Fifteen rounds of mutation on a nanobody against TsaC1/TsaC2

The nanobody covers a surface of the target, 4-formylbenzenesulfonate dehydrogenase TsaC1/TsaC2, where greasy helix faces alternate with charged side chains and meet several loops. Every effect described here was read from a structure prediction model's score for the interface; nothing was measured, neither the structures nor the binding. Residues are numbered sequentially along each chain shown.

Target sequence: MFDLNGKVALVTGGASGIGLAISKTFARQGAQVHILELNAELAQQVAEEISKEGGKAQAHSVDISKQADVVKVIDAIAAEQQINILVNNAGIAHIGKADTTSESDFDRIYNVNIKGVYNCLFATIPHLKANGGGVILNMASIAATVGIPDRFAYSTAKGAVYSMTLSVARDYLGENIRCNSISPARVHTPFVDGFISKTYPGKEAEMFEKLSKTQPIGRMAKPEEIGALALYLCSDEAGFITGCDYLIDGGFEKLNN
Starting nanobody: EVQLVESGGGLVQPGGSLRLSCAASGFTISSAFMAWFRQAPGKEREFVAESDTDGDTSYGASVVGRFTMSRDDSKNTVYLQMNSLRAEDTAVYYCAAIFLDFGGFGFDYWGQGTLVTVSS

Here is the predicted structure of the unmutated complex.
């Protein structure tokens, strides 16, 4: 069940955080994972870790904001293997309001979080069509649908990703392509641990508990929980699911009353 | 653009008091963990105080009982009231705004610092 043997998956931002959990989960279920990552060294390290565990992974250094480079990498992969799954996970965050976000910061968020997703869709969908179908998963956020203070550029971008999911799902129904999104709240990654240690030496447990309580369930998500949902949505068992956003937020959006 | 501007530093005698201010712009202070740090000459930066997103405060062991952190949301400003000052409190005091975002990203922003000198 949830078997990805014989599947080829592209995971953007697949070397860290949620993307790492997705890459490892897919590889454990038999997928060939192509990690598209800006940091070449980190991506190669993760590919080696997956291989040591008996999985299949290959690292690709690419800036997803650059369409020509994305097309080149994805076309090279498609020349060797039939691509089945695209996971759009890469993104960057930003703090600001509409009138305090500089044009250059807005453009940077746009180029990675919006244009980067578009570039990967543009490059991959022709191959999915030629292969008779496939699956696309986009990482949205509760920021797409819940007003979060001081997240203007980030929330705008995640709203765009939410809309792209619907547009792609609708337009490619006849092509046997499913497209869905996942909307997490806070996720406990090693970056969170490192940041807490930097900021609160000697008080790490107290800060961790405060962050955990921001979700009504009383904890942050583990990256592996997001990976498990991603696995399901990209598996044959989810064949009736398309055009959906899957909230995985410990009750943040609907139960913070 | 996130900016933090410290003020209120200066020269004070041992046993005296001083109030530091940190005016924030580009974000709402209740969205961040607001903190004070200090760095004495030749020493590493030391945690002084923090106020979390709920307004709860905590303090470093060297200042607990003497320093009080507070905030004024209407002015988007945090304060550090420093009482019973000692020579070892001499340092540049930095305000920081610390964000932990969804998806595991973290950001910190720092002011330029304000000098506090405690001497006879």
């Amino acid at each position: 069940m949830f078997d990805l043997n014989g599947k080829v998956a592209l995971v953007t931002g697949g070397a860290s955080g949620i993307g790492l959990a997705i890459s490892k989960t897919f590889a454990r279920q038999g997928a060939q994972v192509h990690i598209l990552e800006l940091n070449a060294e980190l991506a190669q390290q993760v590919a080696e870790e997956i291989s040591k565990e008996g999985g299949k992974a290959q690292a690709h250094s690419v800036d997803i904001s650059k369409q020509a480079d994305v097309v080149k990498v994805i076309d090279a992969i498609a020349a060797e293997q039939q691509i089945n799954i695209l996971v759009n996970n890469a993104g960057i965050a930003h703090i600001g309001k509409a009138d305090t976000t500089s044009e250059s910061d807005f453009d940077r968020i746009y180029n990675v979080n919006i244009k980067g997703v578009y570039n990967c869709l543009f490059a991959t969908i022709p191959h999915l069509k030629a292969n008779g179908g496939g699956v696309i998963l986009n990482m949205a956020s509760i920021a797409a649908t819940v007003g979060i203070p001081d997240r203007f550029a980030y929330s705008t971008a995640k709203g765009a990703v939410y809309s792209m999911t619907l547009s792609v799902a609708r337009d490619y129904l006849g092509e046997n392509i499913r497209c869905n999104s996942i909307s997490p709240a806070r996720v406990h990654t090693p970056f969170v641990d490192g940041f807490i240690s930097k900021t609160y030496p000697g008080k790490e447990a107290e800060m961790f508990e405060k962050l955990s309580k921001t979700q009504p369930i009383g904890r942050m998500a583990k990256p592996e929980e997001i990976g498990a949902l991603a696995l399901y949505l990209c598996s044959d068992e989810a064949g009736f699911i398309t055009g959906c956003d899957y909230l995985i937020d410990g009750g943040f959006e609907k139960l913070n009353n | 653009e996130v900016q933090l501007v410290e003020s209120g530093g200066g020269l004070v005698q041992p046993g005296g008091s001083l109030r530091l201010s940190c005016a924030a712009s580009g974000f709402t202070i209740s969205s961040a963990f607001m903190a004070w740090f200090r760095q004495a000459p030749g020493k590493e930066r030391e945690f002084v105080a923090e106020s979390d997103t709920d307004g709860d405060t905590s303090y470093g062991a060297s200042v607990v009982g003497r320093f009080t952190m507070s905030r004024d949301d209407s002015k988007n400003t945090v304060y550090l009231q420093m009482n019973s000052l000692r020579a070892e409190d001499t340092a540049v005091y930095y305000c920081a705004a610390i964000f932990l975002d969804f998806g595991g990203f973290g950001f910190d922003y720092w002011g330029q610092g304000t000098l506090v000198t405690v001497s006879s």

On the target, Phe195, Thr199, Met207 and Leu211 offer apolar helix surface, with Lys203, Glu206 and Lys210 adding charge close by. Loops around Ile95, Asp150 and Arg186 complete the site. The nanobody reaches it with all three of its variable loops, CDR1 to CDR3, and a few framework residues.

1. Round 1 combined Asp52 to Tyr in CDR2 with Leu100 to Ile in CDR3. Asp52 formed a salt bridge with target Lys210, while Leu100 lay against target Phe195 and Leu211, its backbone hydrogen-bonded to Arg186. The pair was computed to be favorable, and this version became the best design so far. Tyr52 now hydrogen-bonded to target Glu206 and touched Met207 and Lys210; Ile100 kept its earlier contacts and added Val192. Tyrosine probably suits this mixed spot because it offers both an aromatic ring and a polar group, though the two mutations cannot be separated.

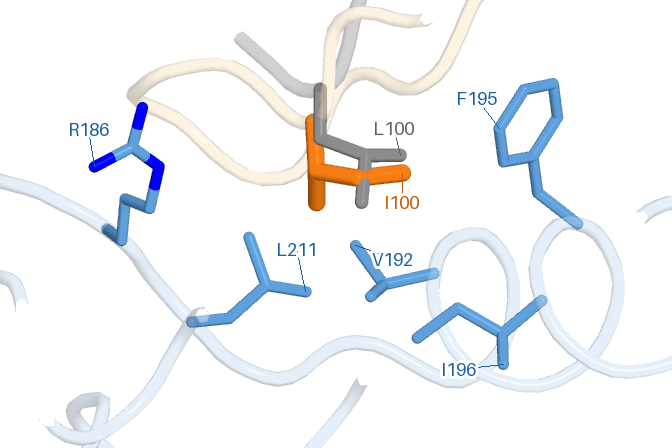
Leu100 to Ile in the nanobody, with the old side chain in gray, the new one in orange, and target residues Arg186, Val192, Phe195, Ile196 and Leu211 in blue. Throughout, dashed lines are the polar contacts of just the one model drawn; some don't hold up in repeat predictions, and the text doesn't count them.

2. Round 2 changed Thr28 to His in CDR1 and Tyr52 to Met in CDR2. Thr28 hydrogen-bonded to target Lys97 through its side chain and to Asp150 through its backbone; Tyr52 had the Glu206, Met207 and Lys210 contacts just described. The double mutant was predicted to bind far more weakly, so the best design so far stayed in place. Neither new side chain was placed confidently, so there are no reliable contacts to explain the drop. Methionine cannot replace tyrosine's side-chain hydrogen bond, which may be part of it.

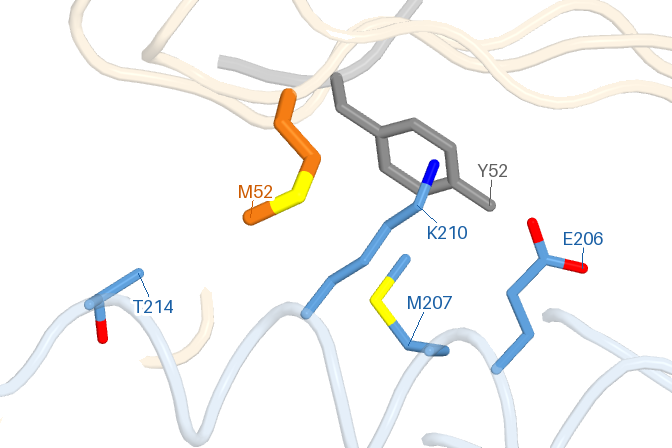
Tyr52 to Met in the nanobody, near target residues Glu206, Met207, Lys210 and Thr214.

3. Round 3 paired Tyr52 to Asp in CDR2 with Asp108 to Ala near the end of CDR3. Tyr52 was still engaged with target Glu206, Met207 and Lys210, and Asp108 rested against target Phe195. The modelled interaction was essentially unchanged, and the design was not carried forward. Asp52 made only marginal contact with Lys210, whereas Ala108 still touched Phe195. Elsewhere, nanobody Glu50 gained a salt bridge with Lys210 as Asp54 and Asp56 lost theirs. A loss at one position may have been offset by a gain at the other, but this round alone cannot show it.

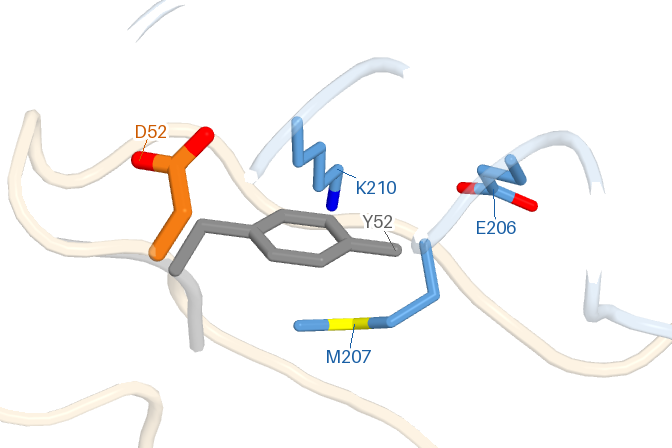
Tyr52 to Asp in the nanobody, near target residues Glu206, Met207 and Lys210.

4. Round 4 brought Phe33 to Tyr in CDR1 together with Asp101 to Glu in CDR3. Phe33 lay against target Met207 and Leu211, and Asp101 held a salt bridge with target Arg151. By the model, this version was less likely to bind, and the best design so far was kept. Both replacements preserved the direct contacts of the originals. The added hydroxyl of Tyr33 may sit poorly against such an apolar patch; nanobody Glu50 also ended up near target Glu206, where like charges repel.

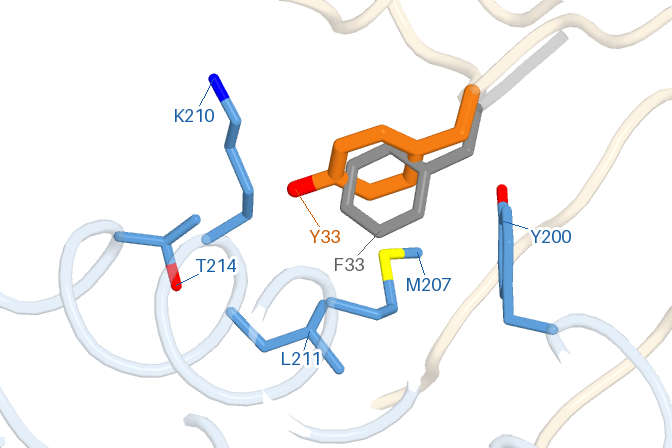
Phe33 to Tyr in the nanobody, near target residues Tyr200, Met207, Lys210, Leu211 and Thr214.

5. Round 5 made two changes in CDR3, Ile98 to Val and Ile100 to Phe. Ile98 touched target Phe195, Thr199 and Tyr200; Ile100 sat against Val192, Phe195 and Leu211 with its backbone bonded to Arg186. The modelled interaction got stronger, and the double mutant became the best design so far. Val98 gave up Thr199, while Phe100 kept everything and extended to target Ile196 and Met207. The larger apolar ring probably covers more of this greasy helix surface, although the smaller Val98 came with it and may have contributed.

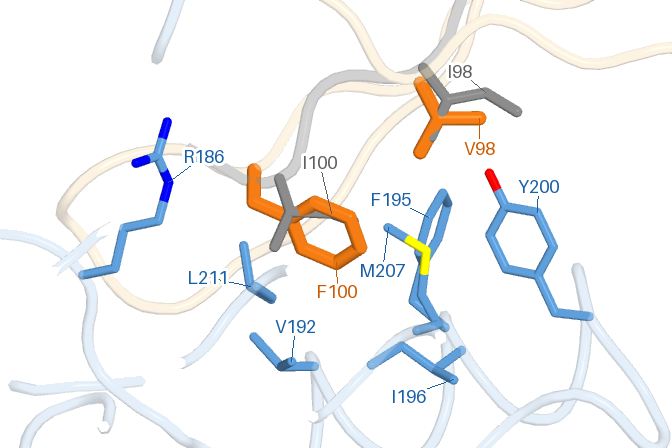
Ile100 to Phe and Ile98 to Val in the nanobody, near target residues Arg186, Val192, Phe195, Ile196, Tyr200, Met207 and Leu211.

6. Round 6 introduced Thr28 to Tyr in CDR1 and Phe99 to Ile in CDR3. Thr28 still bonded to target Lys97 and Asp150, and Phe99 lay against target Ile95. The result was computed to be strongly unfavorable, leaving the best design so far as it was. Tyr28 touched Lys97 and Asp150 and kept the backbone bond, but the side-chain hydrogen bond to Lys97 was gone; Ile99 still met Ile95. Losing that polar contact could have hurt, yet the surviving contacts hardly account for so large a fall.

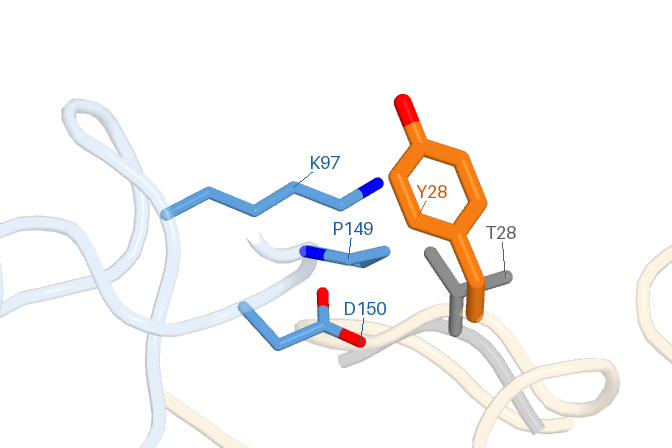
Thr28 to Tyr in the nanobody, near target residues Lys97, Pro149 and Asp150.

7. Round 7 combined Ser58 to Arg in CDR2 with Asp108 to Asn in CDR3. Ser58 hydrogen-bonded to target Lys203 and Glu206, and Asp108 touched target Phe195. The design was predicted to bind more weakly and was set aside. Arg58 formed a salt bridge with Glu206 but came close to Lys210, and Asn108 gained a hydrogen bond to Thr199 while still touching Phe195. Repulsion between Arg58 and Lys210 probably offset some of the new attraction, though Asn108 may share the blame.

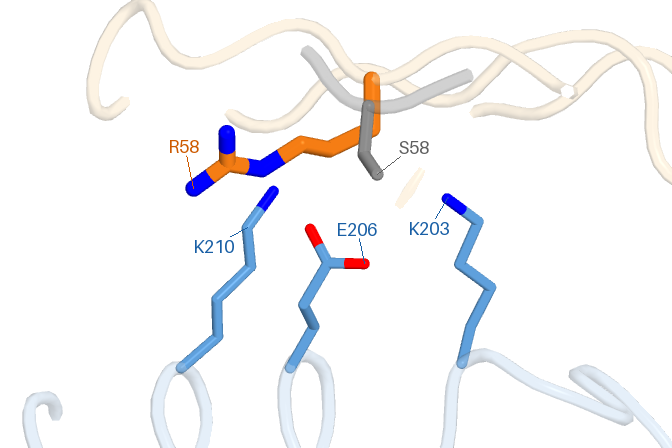
Ser58 to Arg in the nanobody, near target residues Lys203, Glu206 and Lys210.

8. Round 8 tested one mutation, Asp108 to Ala in CDR3. Asp108 rested against target Phe195, with no charged partner on the target. The mutant was more likely to bind, by the model, and became the best design so far. Ala108 held the same Phe195 contact, and the backbone of nearby Gly103 gained a hydrogen bond to the backbone of target Ile18. Because nothing else was changed, the gain belongs to this mutation; a small apolar side chain likely suits Phe195 better than an unpaired charge.

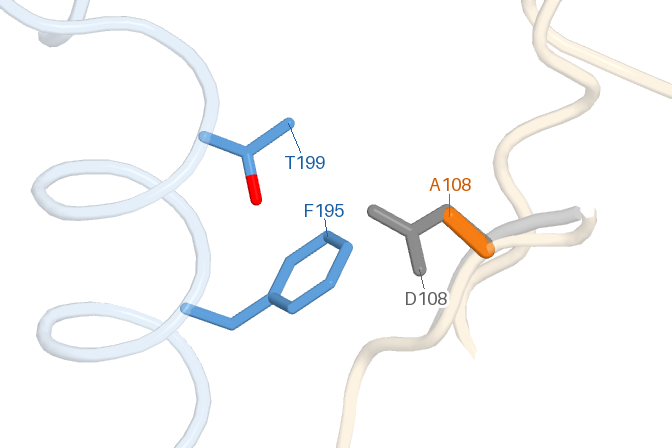
Asp108 to Ala in the nanobody, near target residues Phe195 and Thr199.

9. Round 9 changed Phe99 to Tyr and Gly103 to Leu, both in CDR3. Phe99 touched target Ile95, while Gly103 had only its backbone bond to Ile18. The pair was computed to be favorable and was carried forward as the best design so far. Tyr99 kept Ile95 and reached target Arg151. Leu103 kept the backbone bond and added contacts with Gly91, Ile92, Ala93 and Tyr154. Leucine's apolar side chain, where glycine had none, is the likelier source of the gain, but the round does not isolate it.

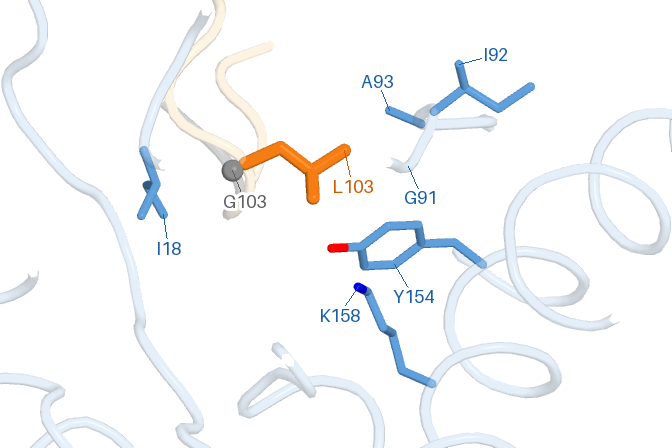
Gly103 to Leu in the nanobody, near target residues Ile18, Gly91, Ile92, Ala93, Tyr154 and Lys158.

10. Round 10 took Tyr52 to Phe in CDR2 and Tyr99 to His in CDR3. Tyr52 hydrogen-bonded to target Glu206 and lay against Met207 and Lys210; Tyr99 touched Ile95 and Arg151. The modelled interaction got weaker, and the best design so far was retained. Phe52 kept the packing but not the hydrogen bond, and His99 kept Ile95 but not Arg151. Loss of the polar contact with Glu206 is a plausible cause, alongside the weaker reach of His99.

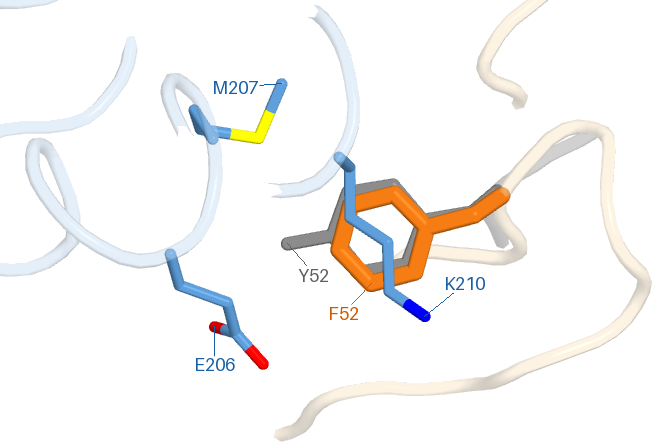
Tyr52 to Phe in the nanobody, near target residues Glu206, Met207 and Lys210.

11. Round 11 joined Phe33 to Leu in CDR1 with Gly104 to Pro in CDR3. Phe33 lay against target Met207 and Leu211, and the backbone of Gly104 hydrogen-bonded to target Thr189. This version was predicted to bind far more weakly, so it was dropped. Neither new residue had a reliable position, and the contacts cannot divide the blame. Proline is much more rigid than glycine and may not tolerate the loop shape needed here.

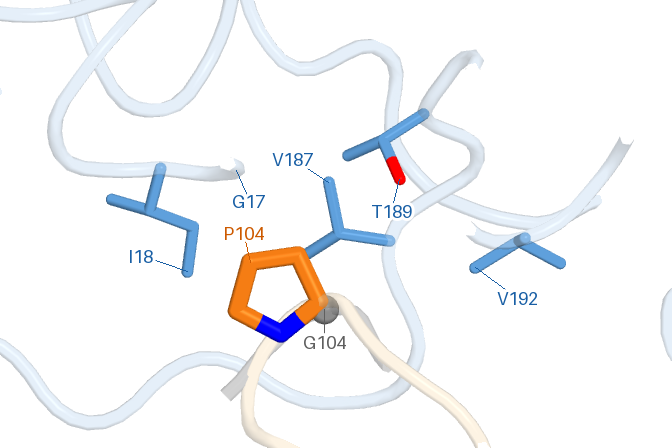
Gly104 to Pro in the nanobody, near target residues Gly17, Ile18, Val187, Thr189 and Val192.

12. Round 12 put Ser58 to Lys in CDR2 alongside Phe102 to Ile in CDR3. Ser58 hydrogen-bonded to target Lys203 and Glu206, and Phe102 was nestled against Ile142, Ile148, Ala185 and Arg186. The double mutant was computed to be strongly unfavorable, and the best design so far stood. Lys58 touched Glu206 without forming a salt bridge, and Ile102 retained only Ile142 and Ala185. The smaller, non-aromatic side chain probably fills this patch less well, though Lys58 may also have cost something.

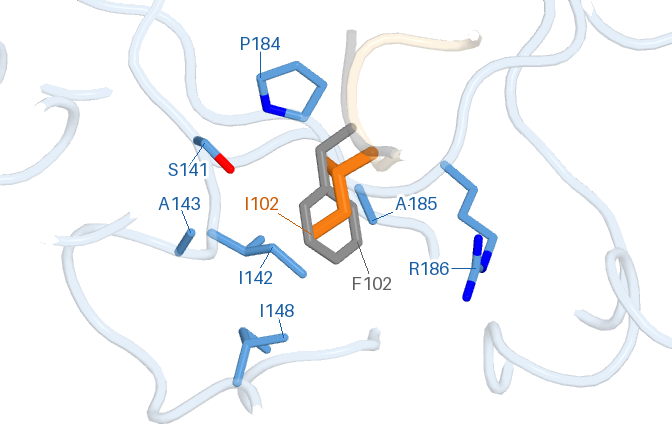
Phe102 to Ile in the nanobody, near target residues Ser141, Ile142, Ala143, Ile148, Pro184, Ala185 and Arg186.

13. Round 13 changed Gly106 to Arg and Tyr109 to Glu, both in CDR3. Gly106 made only slight contact with target Val192 and Phe195, while Tyr109 lay against Ile95. By the model, the result was much less likely to bind, and it was not kept. Arg106 gained a hydrogen bond to the backbone of target Phe191 and touched Val192 and Phe195, but Glu109 had no stable contact with the target. Placing charge at apolar surroundings probably outweighed the added contacts.

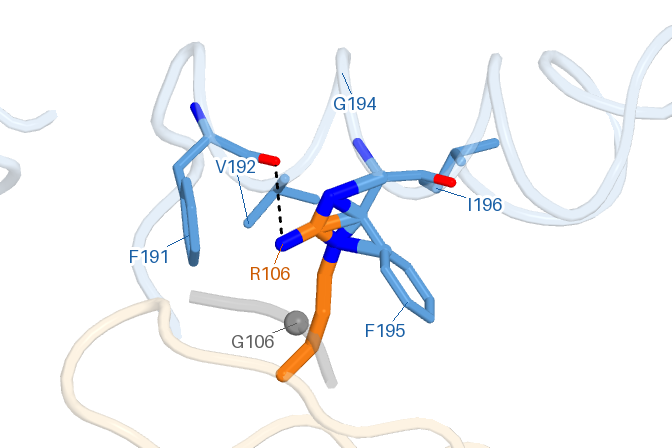
Gly106 to Arg in the nanobody, near target residues Phe191, Val192, Gly194, Phe195 and Ile196.

14. Round 14 paired Gly26 to Asp in CDR1 with Phe100 to Tyr in CDR3. The backbone of Gly26 hydrogen-bonded to target Thr100; Phe100 covered Val192, Phe195, Ile196, Met207 and Leu211, its backbone bonded to Arg186. The pair was computed to be unfavorable, and the best design so far remained. Asp26 touched Thr100 but lost the backbone bond, while Tyr100 reproduced every contact of Phe100. Either the lost bond or a hydroxyl added amid greasy residues could explain the decline.

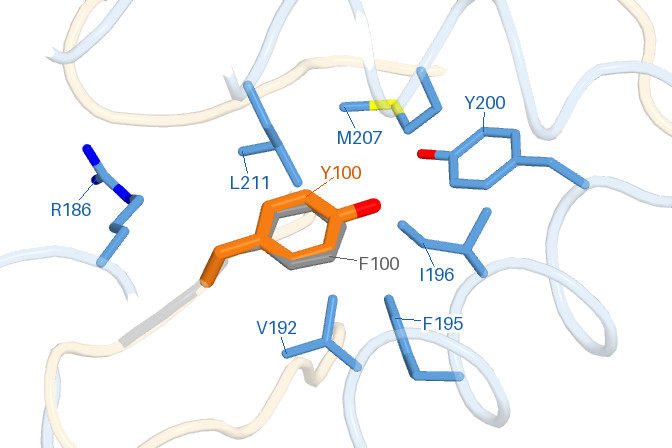
Phe100 to Tyr in the nanobody, near target residues Arg186, Val192, Phe195, Ile196, Tyr200, Met207 and Leu211.

15. Round 15 made two CDR1 changes, Phe27 to Ile and Phe33 to Tyr. Phe27 touched target Asp150, and Phe33 again lay against Met207 and Leu211. The design was predicted to bind more weakly and was not adopted. Both new side chains kept those contacts, but nanobody Phe37 lost Tyr200 and Tyr99 lost Arg151. The polar hydroxyl of Tyr33 on an apolar patch is again a reasonable suspect, with Ile27 not excluded.

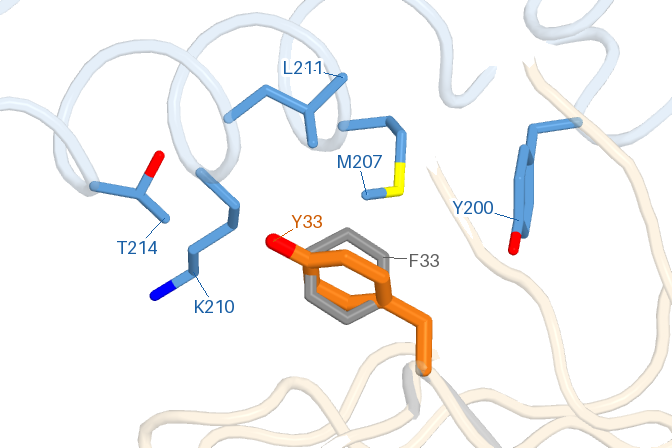
Phe33 to Tyr in the nanobody, near target residues Tyr200, Met207, Lys210, Leu211 and Thr214.

The best design overall was the one from round 9, predicted to bind far more tightly than the starting nanobody. It carries Tyr52, Val98, Tyr99, Phe100, Leu103 and Ala108.

Best design: EVQLVESGGGLVQPGGSLRLSCAASGFTISSAFMAWFRQAPGKEREFVAESYTDGDTSYGASVVGRFTMSRDDSKNTVYLQMNSLRAEDTAVYYCAAVYFDFLGFGFAYWGQGTLVTVSS

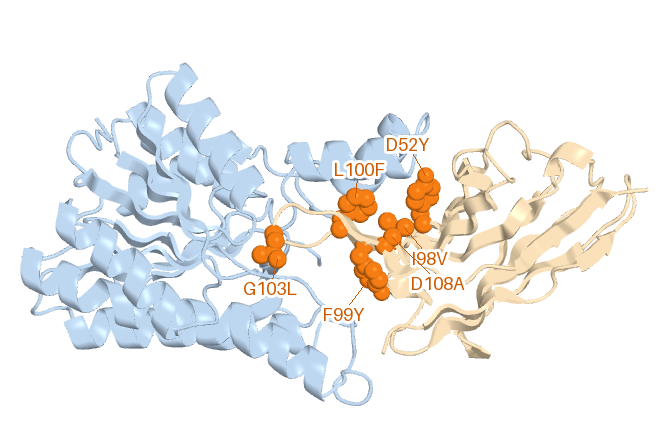
The whole final complex, with the target in pale blue, the nanobody in pale orange, and the side chains that differ from the start shown as orange spheres.

What this target wants from a binder, as far as the predictions go, is first a greasy CDR3. They favor a large apolar side chain at position 100, against target Val192, Phe195, Ile196, Met207 and Leu211: phenylalanine did best, and tyrosine came with a loss, though each change there had a partner. Phe102 seems worth keeping against Ile142, Ile148, Ala185 and Arg186, and leucine at 103 appears to suit the surface around Ile92, Ala93 and Tyr154. An aromatic residue at 99 looks sensible beside Ile95 and Arg151. The firmest lesson is alanine at 108, tested alone: near Phe195, small and apolar was favored over an unpaired negative charge.

The other loops call for more mixed chemistry. Position 52 seems to want tyrosine, which combines ring contacts with a hydrogen bond to target Glu206; phenylalanine and methionine both appeared in weaker pairs, while aspartate came out level only alongside Ala108. Phenylalanine at 33 was favored over tyrosine and leucine, again always in pairs. Small, polar Ser58 and Thr28 appear best left alone. The predictions advise against adding positive charge at 58, near Lys203 and Lys210, and, less certainly, against proline at 104, arginine at 106 or glutamate at 109, since those changes were never tested singly.